The target was an ABM domain-containing protein: MFIVANRIPVAVDWQDEFENRFRQRVGQIDQQAGFVSMQILKPVSEGAPYIVFTSWQDEAAFEAWVQSEGFKLSHQNPLPKEAFTGRPMIEKHQVVIST

The starting nanobody, numbered sequentially along its chain like the target: QVQLVESGGGLVQPGGSLRLSCAASGFSLISYNFFYNGWFRQAPGQGLEAVAAILGKGSGTYYADSVKGRFTISRDNSKNTLYLQMNSLRAEDTAVYYCAAANNLYPGEPEFVDYWGQGTLVTVSS

The predicted pose of the binder on its target:
């Protein structure tokens, strides 16, 4: 199982809008072959980013999503610059233990 | 040391063609740490405009509407080099062109770029 954690530092005043936009876009990724799950993690530690945590059968499934029309539509209207307190970044992980 | 070095800019007539190159060193363009490779441009008195991008390890490409059908982005992974083929050039294409790389999913946002090249000037003029 392949994990993509998209770490997004969102300014406090923009957190509600970030979550709302994401709720409106849920559903296209559900149809992607090899998609397993998505969780939107709100930070509880001070200074921590939001994490868009996605699970995929393999890396190829994630790469196919990125190239899809559903992905392009999901990223057409980003939040304005002031909504971010730092640069978004992604981390990729292979699940090695699951219980 | 991570570097992006552009080349291939110059003076060209309207309707002409140029090919820009961006040689990457100190990292691989398709590494796990760099998801986005692309080109931005800045015309005199204007902000940065995203021109074209390649996302991920595959061949997923994105183009600005203003260049679609005229410009082609490509990547030669064996040479660790990104290219921009510019055809049917117009005066409005006159700008400094920048190579960019980033580890995020927002290829159109200059503030989210991790590494920039120095820029190469393209002038389209009779």
């Amino acid at each position: 199982m392949f994990i993509v954690a998209n770490r997004i530092p969102v300014a406090v005043d923009w957190q509600d809008e970030f979550e709302n936009r994401f709720r409106q876009r849920v559903g296209q990724i559900d149809q992607q072959a090899g998609f397993v799950s998505m969780q939107i993690l709100k930070p509880v530690s001070e200074g921590a980013p939001y994490i868009v945590f996605t699970s995929w059968q393999d890396e190829a499934a994630f790469e196919a999503w990125v190239q899809s029309e559903g992905f392009k539509l999901s990223h057409q209207n980003p939040l304005p610059k002031e909504a971010f307190t730092g640069r978004p970044m992604i981390e990729k992980h292979q699940v090695v233990i699951s219980t | 040391q991570v570097q992006l070095v552009e080349s291939g800019g110059g003076l060209v007539q309207p309707g002409g063609s140029l090919r820009l190159s961006c040689a990457a060193s100190g990292f691989s363009l398709i590494s796990y740490n760099f998801f986005y490779n692309g080109w931005f441009r800045q015309a005199p008195g204007q902000g940065l405009e995203a021109v074209a991008a390649i996302l991920g390890k595959g061949s997923g490409t994105y183009y600005a509407d203003s260049v679609k059908g005229r410009f082609t982005i490509s990547r030669d992974n064996s040479k660790n080099t990104l290219y921009l083929q510019m055809n049917s050039l117009r005066a409005e294409d006159t700008a400094v062109y920048y190579c960019a790389a980033a580890n995020n999913l927002y290829p159109g946002e200059p503030e989210f770029v991790d590494y920039w090249g120095q820029g190469t000037l393209v002038t389209v003029s009779s």

All structures and binding changes described here are a computational model's predictions, not experimental observations.

## Step 1: Tyr32 and Phe112

The starting design served as the first reference, the best design so far, and received p.Tyr32Lys/p.Phe112Asp. In CDR1, Tyr32 had hydrogen-bonded to target Glu59 and leaned on Lys92; in CDR3, Phe112 had rested against target Phe84, Arg87 and Pro88. Predicted affinity decreased, and the variant could not be placed reliably on the target. Replacing two rings with charges probably cost packing, though neither mutation was isolated.

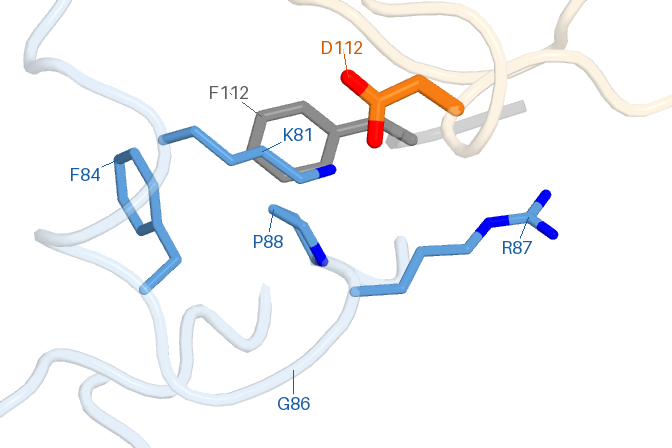
Close-up of p.Phe112Asp, with the old side chain gray, the new one orange, and target residues, including Phe84, Arg87 and Pro88, blue. Each close-up shows one of several predicted models, with close polar atoms joined by dashes; the discussion ignores those that don't recur across predictions.

## Step 2: Glu111

The mutation p.Glu111Asp shortened a CDR3 acid that had lain against target Lys81 in a salt bridge. Predicted affinity was higher, and the variant became the reference. Asp111 kept the bridge, and its backbone gained a hydrogen bond to target Arg87. The shorter side chain may have let the loop settle more favorably.

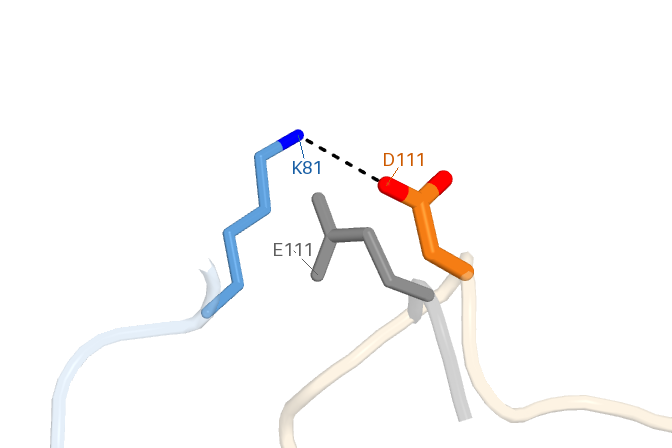
The mutation p.Glu111Asp beside target Lys81.

## Step 3: Tyr106 and Asp111

In p.Tyr106Lys/p.Asp111Glu, the acid paired with target Lys81 was lengthened again, and lysine replaced a CDR3 ring that had touched target Pro78, Phe84 and Pro88. Predicted affinity decreased sharply. No dependable binding geometry emerged. Lysine probably suited that nonpolar patch poorly, compounding the reversal of step 2.

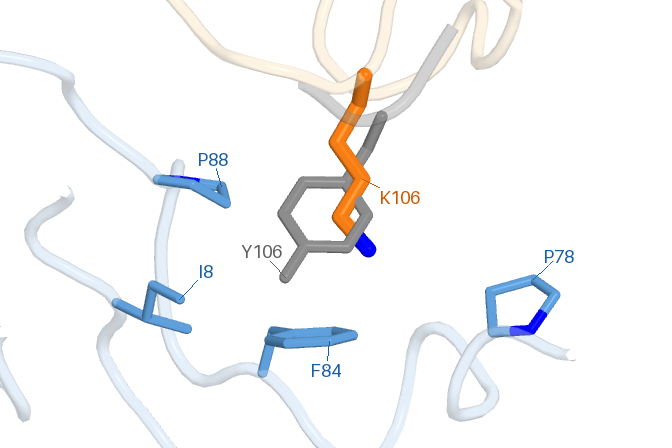
The mutation p.Tyr106Lys with target Ile8, Pro78, Phe84 and Pro88.

## Step 4: Gly56

CDR2 received p.Gly56Arg where glycine had only grazed target Glu63. The variant had lower predicted affinity. Arg56 formed salt bridges with target Glu59 and Glu63 but approached the positive Lys92, and binder Lys57 and Val113 lost their backbone hydrogen bonds to the target. Repulsion and lost bonds apparently outweighed the new charge pairs.

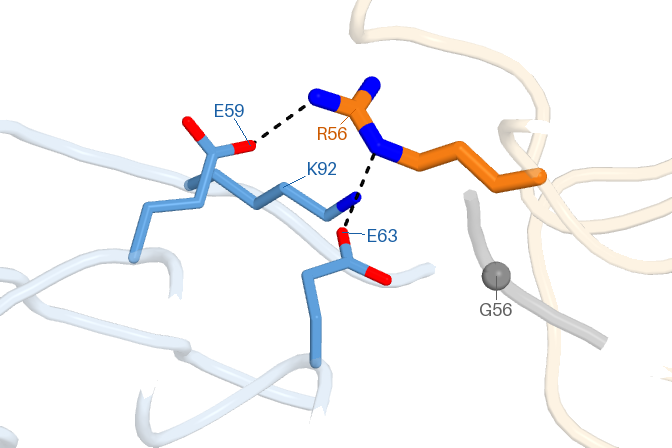
The mutation p.Gly56Arg among target Glu59, Glu63 and Lys92.

## Step 5: Asp111 and Val113

The pair p.Asp111Trp/p.Val113Asp changed two CDR3 residues whose backbones had hydrogen-bonded to target Arg87; Asp111 had also paired with target Lys81. Predicted affinity was much lower, and the binder's placement became uncertain. Tryptophan could not supply the salt bridge, a plausible cost, although the new acid may also have contributed.

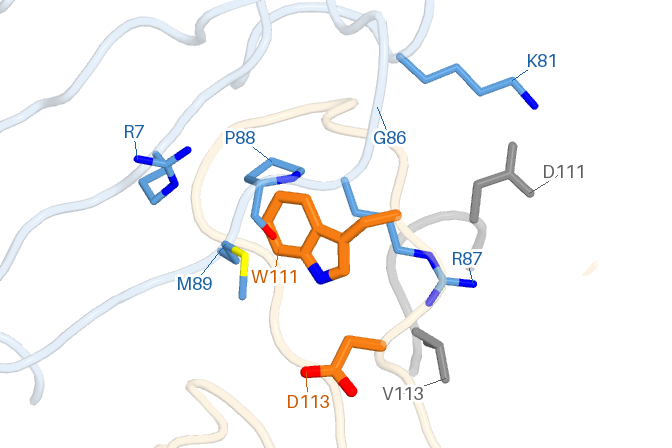
The p.Asp111Trp/p.Val113Asp variant laid onto the reference pose, near target Lys81, Arg87 and Pro88.

## Step 6: Leu105 and Gly108

Also in CDR3, p.Leu105Met/p.Gly108Arg replaced a leucine that had touched target Phe71 and Ile90 and a glycine with no lasting contact. Predicted affinity increased greatly, and both mutations entered the reference. Met105 kept the leucine's partners and added target Phe62 and His75, while Arg108 lay against target Gln76 and hydrogen-bonded to the backbone of His75 and Gln76. Binder Phe35 also reached target Phe71. Flexible methionine may have filled the aromatic patch better while arginine secured its edge, but their contributions were not separated.

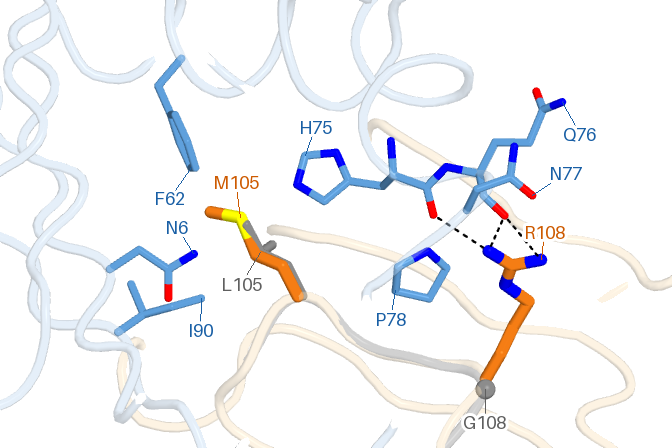
The pair p.Leu105Met/p.Gly108Arg with target Phe62, His75, Gln76 and Ile90.

## Step 7: Lys57 and Asn103

Next came p.Lys57Ser/p.Asn103Asp. In CDR2, Lys57 had formed a salt bridge with target Glu59 and a backbone hydrogen bond to Glu63. In CDR3, Asn103 had bonded to the backbone of target Ile90 through both main chain and side chain. A large decrease in predicted affinity followed, with no well-defined complex. Serine lacks the positive charge and aspartate the amide's hydrogen-bond donor, so either loss could have mattered.

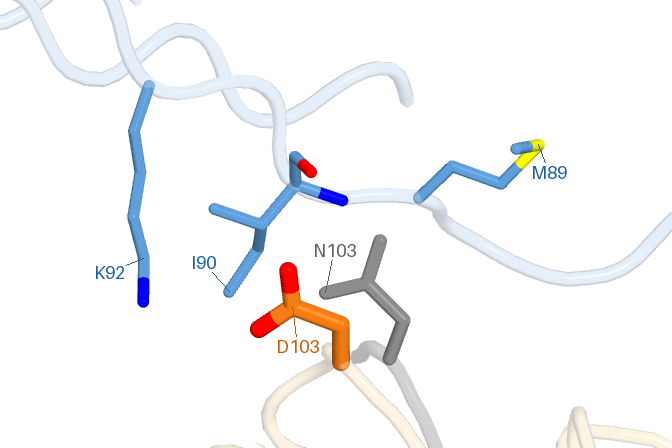
The mutation p.Asn103Asp beside target Met89, Ile90 and Lys92.

## Step 8: Phe112

The mutation p.Phe112Tyr added a hydroxyl to the ring lying against target Phe84, Arg87 and Pro88. Predicted affinity was far lower. Tyr112 retained Phe84 and Pro88 but lost Arg87, and binder Glu109 no longer rested on target Lys81. The site seemed to have little room for an extra polar group.

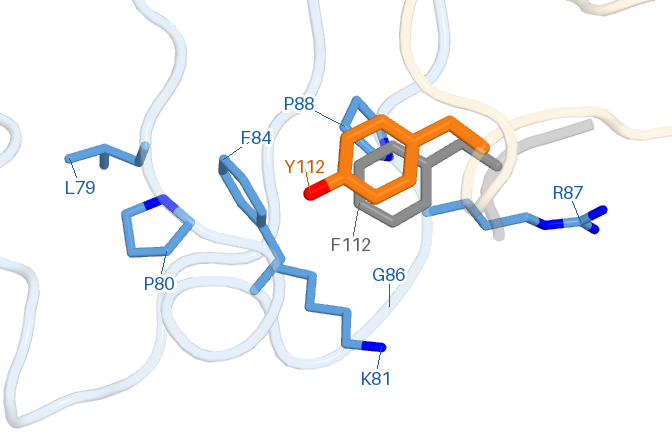
The mutation p.Phe112Tyr with target Lys81, Phe84, Arg87 and Pro88.

## Step 9: Lys57 and Met105

In p.Lys57Ser/p.Met105Tyr, the lysine paired with target Glu59 was replaced along with the methionine contacting target Phe62, Phe71, His75 and Ile90. Predicted affinity decreased steeply. Ser57 hydrogen-bonded to target Glu63 and Gln67 but made no salt bridge, and Tyr105 exchanged target Phe62 for Asn6. The missing charge, a poorer fit of the rigid ring, or both may have been responsible.

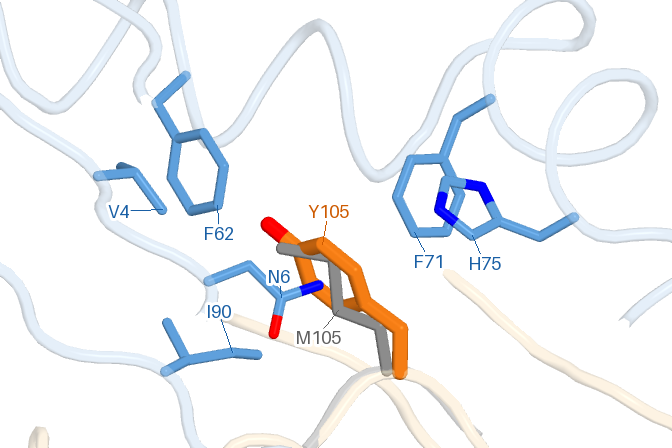
The mutation p.Met105Tyr among target Asn6, Phe62, Phe71, His75 and Ile90.

## Step 10: Leu55 and Asp114

The pair p.Leu55Asp/p.Asp114Ile altered a CDR2 leucine touching target Val66 and a CDR3 aspartate bridged to target Arg87. Predicted affinity was much lower. The binder adopted a different pose, with Asp55 lacking a stable partner and Ile114 against target Val66, Phe71 and Ile90. Losing a nonpolar contact and a salt bridge together probably undermined the original arrangement.

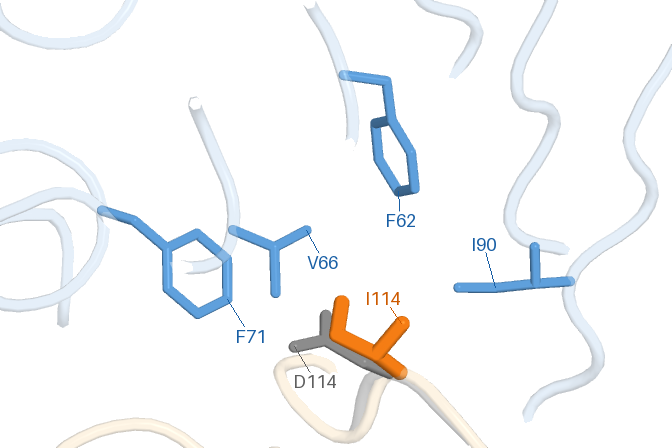
The mutation p.Asp114Ile, with the old binder laid onto the new pose, near target Phe62, Val66, Phe71 and Ile90.

## Step 11: Ser59

In CDR2, p.Ser59Gly removed a side chain that had touched and hydrogen-bonded to target Glu63. Predicted affinity increased, making this the new reference. Gly59 merely brushed target Gln67, but the backbone of binder Gly58 now bonded to Glu63, and binder Arg108 reached target Pro78. Glycine's conformational freedom may have allowed a better fit of the loop.

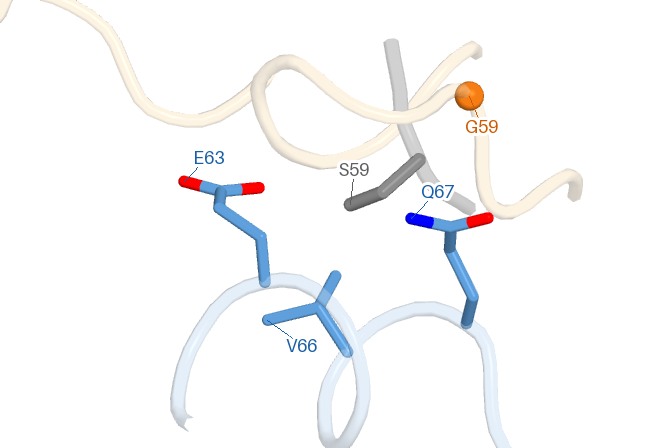
The mutation p.Ser59Gly near target Glu63, Val66 and Gln67.

## Step 12: Phe35

The mutation p.Phe35Tyr modified a CDR1 ring nestled among target Phe62, Val66, Phe71 and Ile90. It brought a large decrease in predicted affinity. Tyr35 lost contact with Phe71, and binder Met105 with target His75. The hydroxyl was probably hard to accommodate in such hydrophobic surroundings.

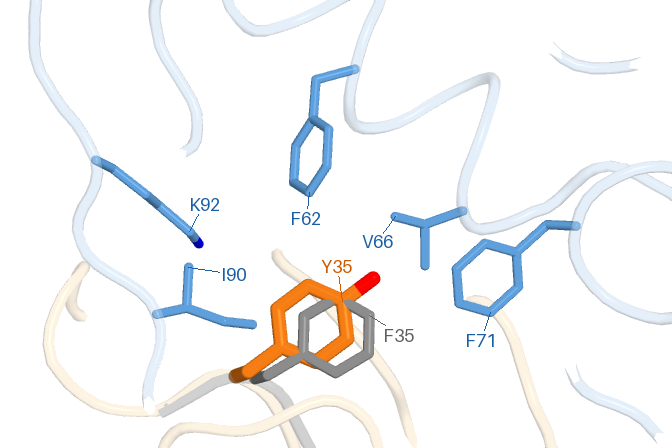
The mutation p.Phe35Tyr among target Phe62, Val66, Phe71 and Ile90.

## Step 13: Glu109

With p.Glu109Asn, a shorter, neutral residue replaced the CDR3 glutamate resting on target Lys81. Predicted affinity was lower. Asn109 scarcely reached the lysine, and binder Met105 lost target His75. Glutamate's length, and perhaps its opposite charge, appeared useful here.

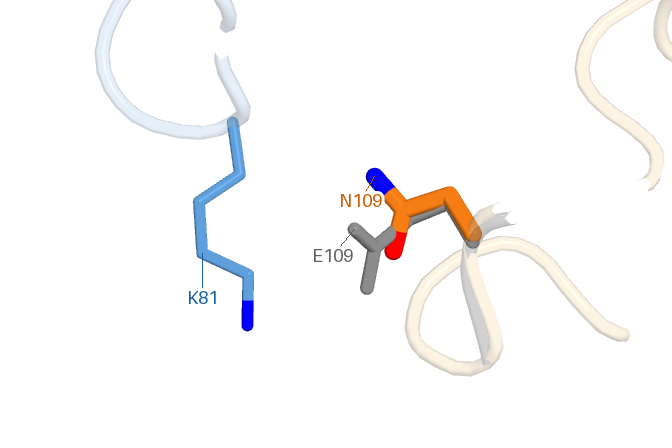
The mutation p.Glu109Asn beside target Lys81.

## Step 14: Arg108 and Asp111

Before p.Arg108Asn/p.Asp111Glu, Arg108 had bonded to the backbone of target Gln76 and touched Pro78, while Asp111 had engaged target Lys81 and Arg87. The pair decreased predicted affinity. Asn108 found no consistent partner, and Glu111 kept the Lys81 salt bridge without the backbone bond to Arg87. Both losses may have counted, the latter in keeping with step 2.

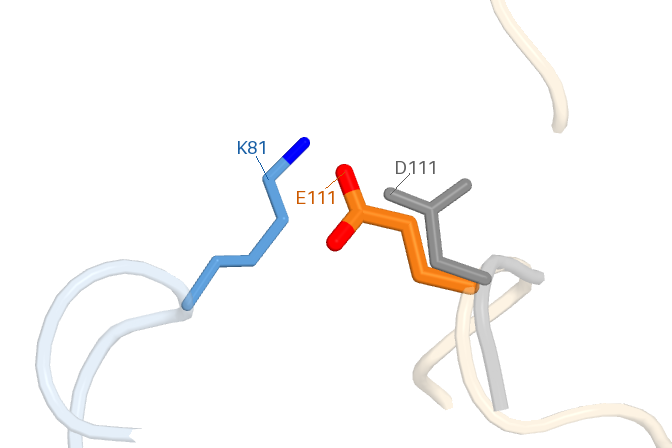
The mutation p.Asp111Glu beside target Lys81.

## Step 15: Phe35

The mutation p.Phe35Arg put a charged side chain where the ring had met target Phe62, Val66, Phe71 and Ile90. Predicted affinity was far lower, and no trustworthy pose was obtained. As with tyrosine, the likely difficulty was burying a polar group against a nonpolar surface.

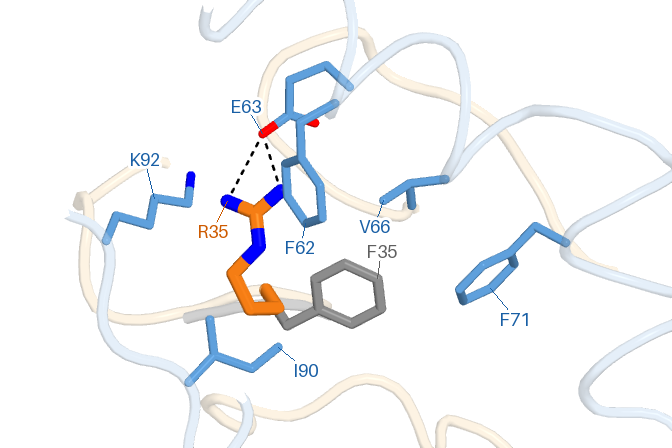
The mutation p.Phe35Arg with target Phe62, Val66, Phe71 and Ile90.

## Step 16: Phe112

In p.Phe112Gln, a flexible amide replaced the ring contacting target Phe84, Arg87 and Pro88. Predicted affinity decreased greatly, leaving the binding geometry unresolved. Together with step 8, this suggested a need for phenylalanine's flat, wholly nonpolar side chain.

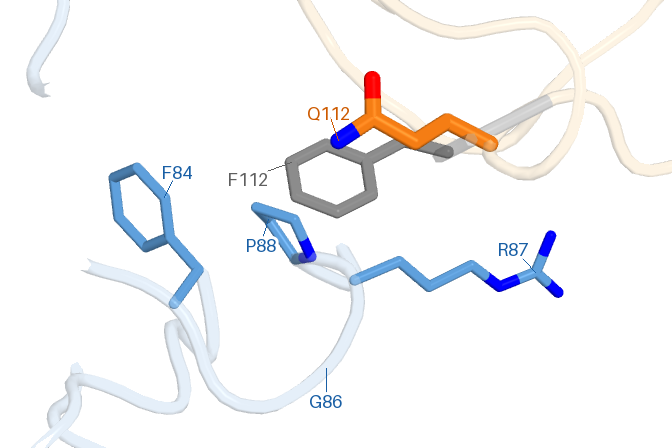
The mutation p.Phe112Gln with target Phe84, Gly86, Arg87 and Pro88.

## Step 17: Tyr32 and Phe34

CDR1 received p.Tyr32Asn/p.Phe34Ile. Tyr32 had lain against target Phe2, Glu59 and Lys92, hydrogen-bonding to Glu59, whereas Phe34 had only skimmed Lys92. Predicted affinity was higher, and both mutations were carried forward. Asn32 made only marginal contact with Glu59 and Lys92, as did Ile34 with Lys92, and binder Gly58 lost its bond to target Glu63. These contacts did not explain the gain.

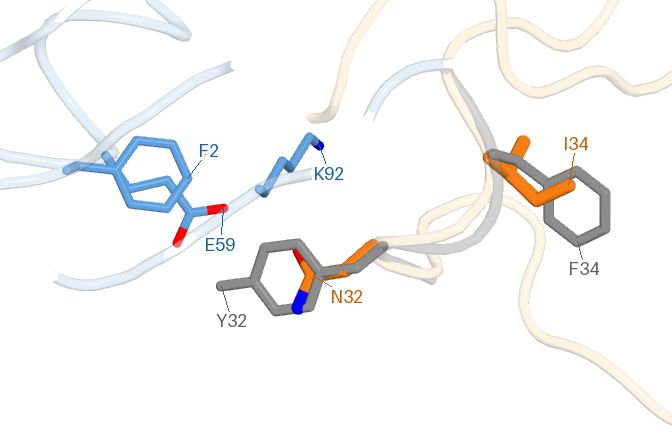
The pair p.Tyr32Asn/p.Phe34Ile near target Phe2, Glu59 and Lys92.

## Step 18: Gly60 and Asn103

The pair p.Gly60Thr/p.Asn103His changed a CDR2 glycine at the fringe of target Val66 and Gln67 and the asparagine bonded to target Ile90. Predicted affinity decreased sharply. Thr60 hydrogen-bonded to the backbone of Val66 and Gln67, but His103 kept only the main-chain bond to Ile90. As in step 7, losing the asparagine side chain was a plausible cause, though not tested alone.

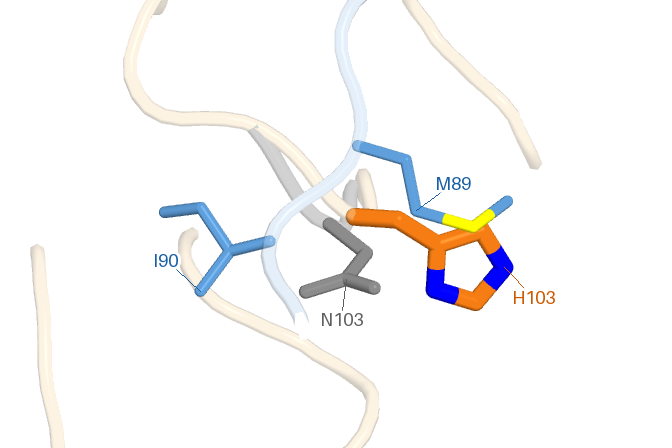
The mutation p.Asn103His beside target Met89 and Ile90.

## The resulting design

The reference from step 17 ranked best, with far higher predicted affinity than the start. It carried p.Tyr32Asn/p.Phe34Ile/p.Ser59Gly/p.Leu105Met/p.Gly108Arg/p.Glu111Asp; no other mutation was retained.

Its sequence was: QVQLVESGGGLVQPGGSLRLSCAASGFSLISNNIFYNGWFRQAPGQGLEAVAAILGKGGGTYYADSVKGRFTISRDNSKNTLYLQMNSLRAEDTAVYYCAAANNMYPREPDFVDYWGQGTLVTVSS

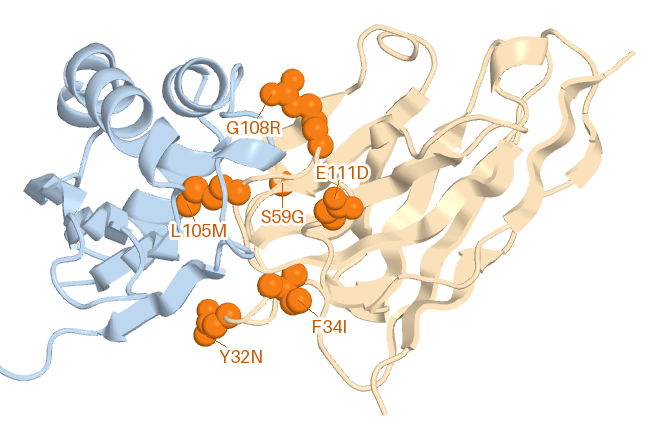
The whole final complex, with the target pale blue, the binder pale orange and side chains differing from the start as orange spheres.

## What the predictions favored

The predictions favored closely fitted nonpolar side chains on two target patches. Binder Phe35 and Met105 covered the surface around Phe62, Phe71 and Ile90, while the rings of binder Tyr106 and Phe112 covered that around Phe84 and Pro88. At positions 35 and 112, phenylalanine was preferred to every alternative tried, even tyrosine.

Around these patches, the favored design matched polar groups by charge and reach. Binder Asn103 and Arg108 bonded to the target backbone at Ile90 and Gln76, respectively. Binder Lys57 paired with target Glu59, and binder Asp114 with target Arg87, although the mutations at these four positions all came in pairs. Target Lys81 was best served by a short acid at binder position 111 and glutamate at 109. Glycine was preferred at binder position 59, as was the combination of Asn32 and Ile34.

The changes to avoid, according to the predictions, were polar or charged groups on the nonpolar patches, removal of established salt bridges or backbone hydrogen bonds, and added positive charge beside target Lys92. New peripheral contacts did not reliably compensate for such losses.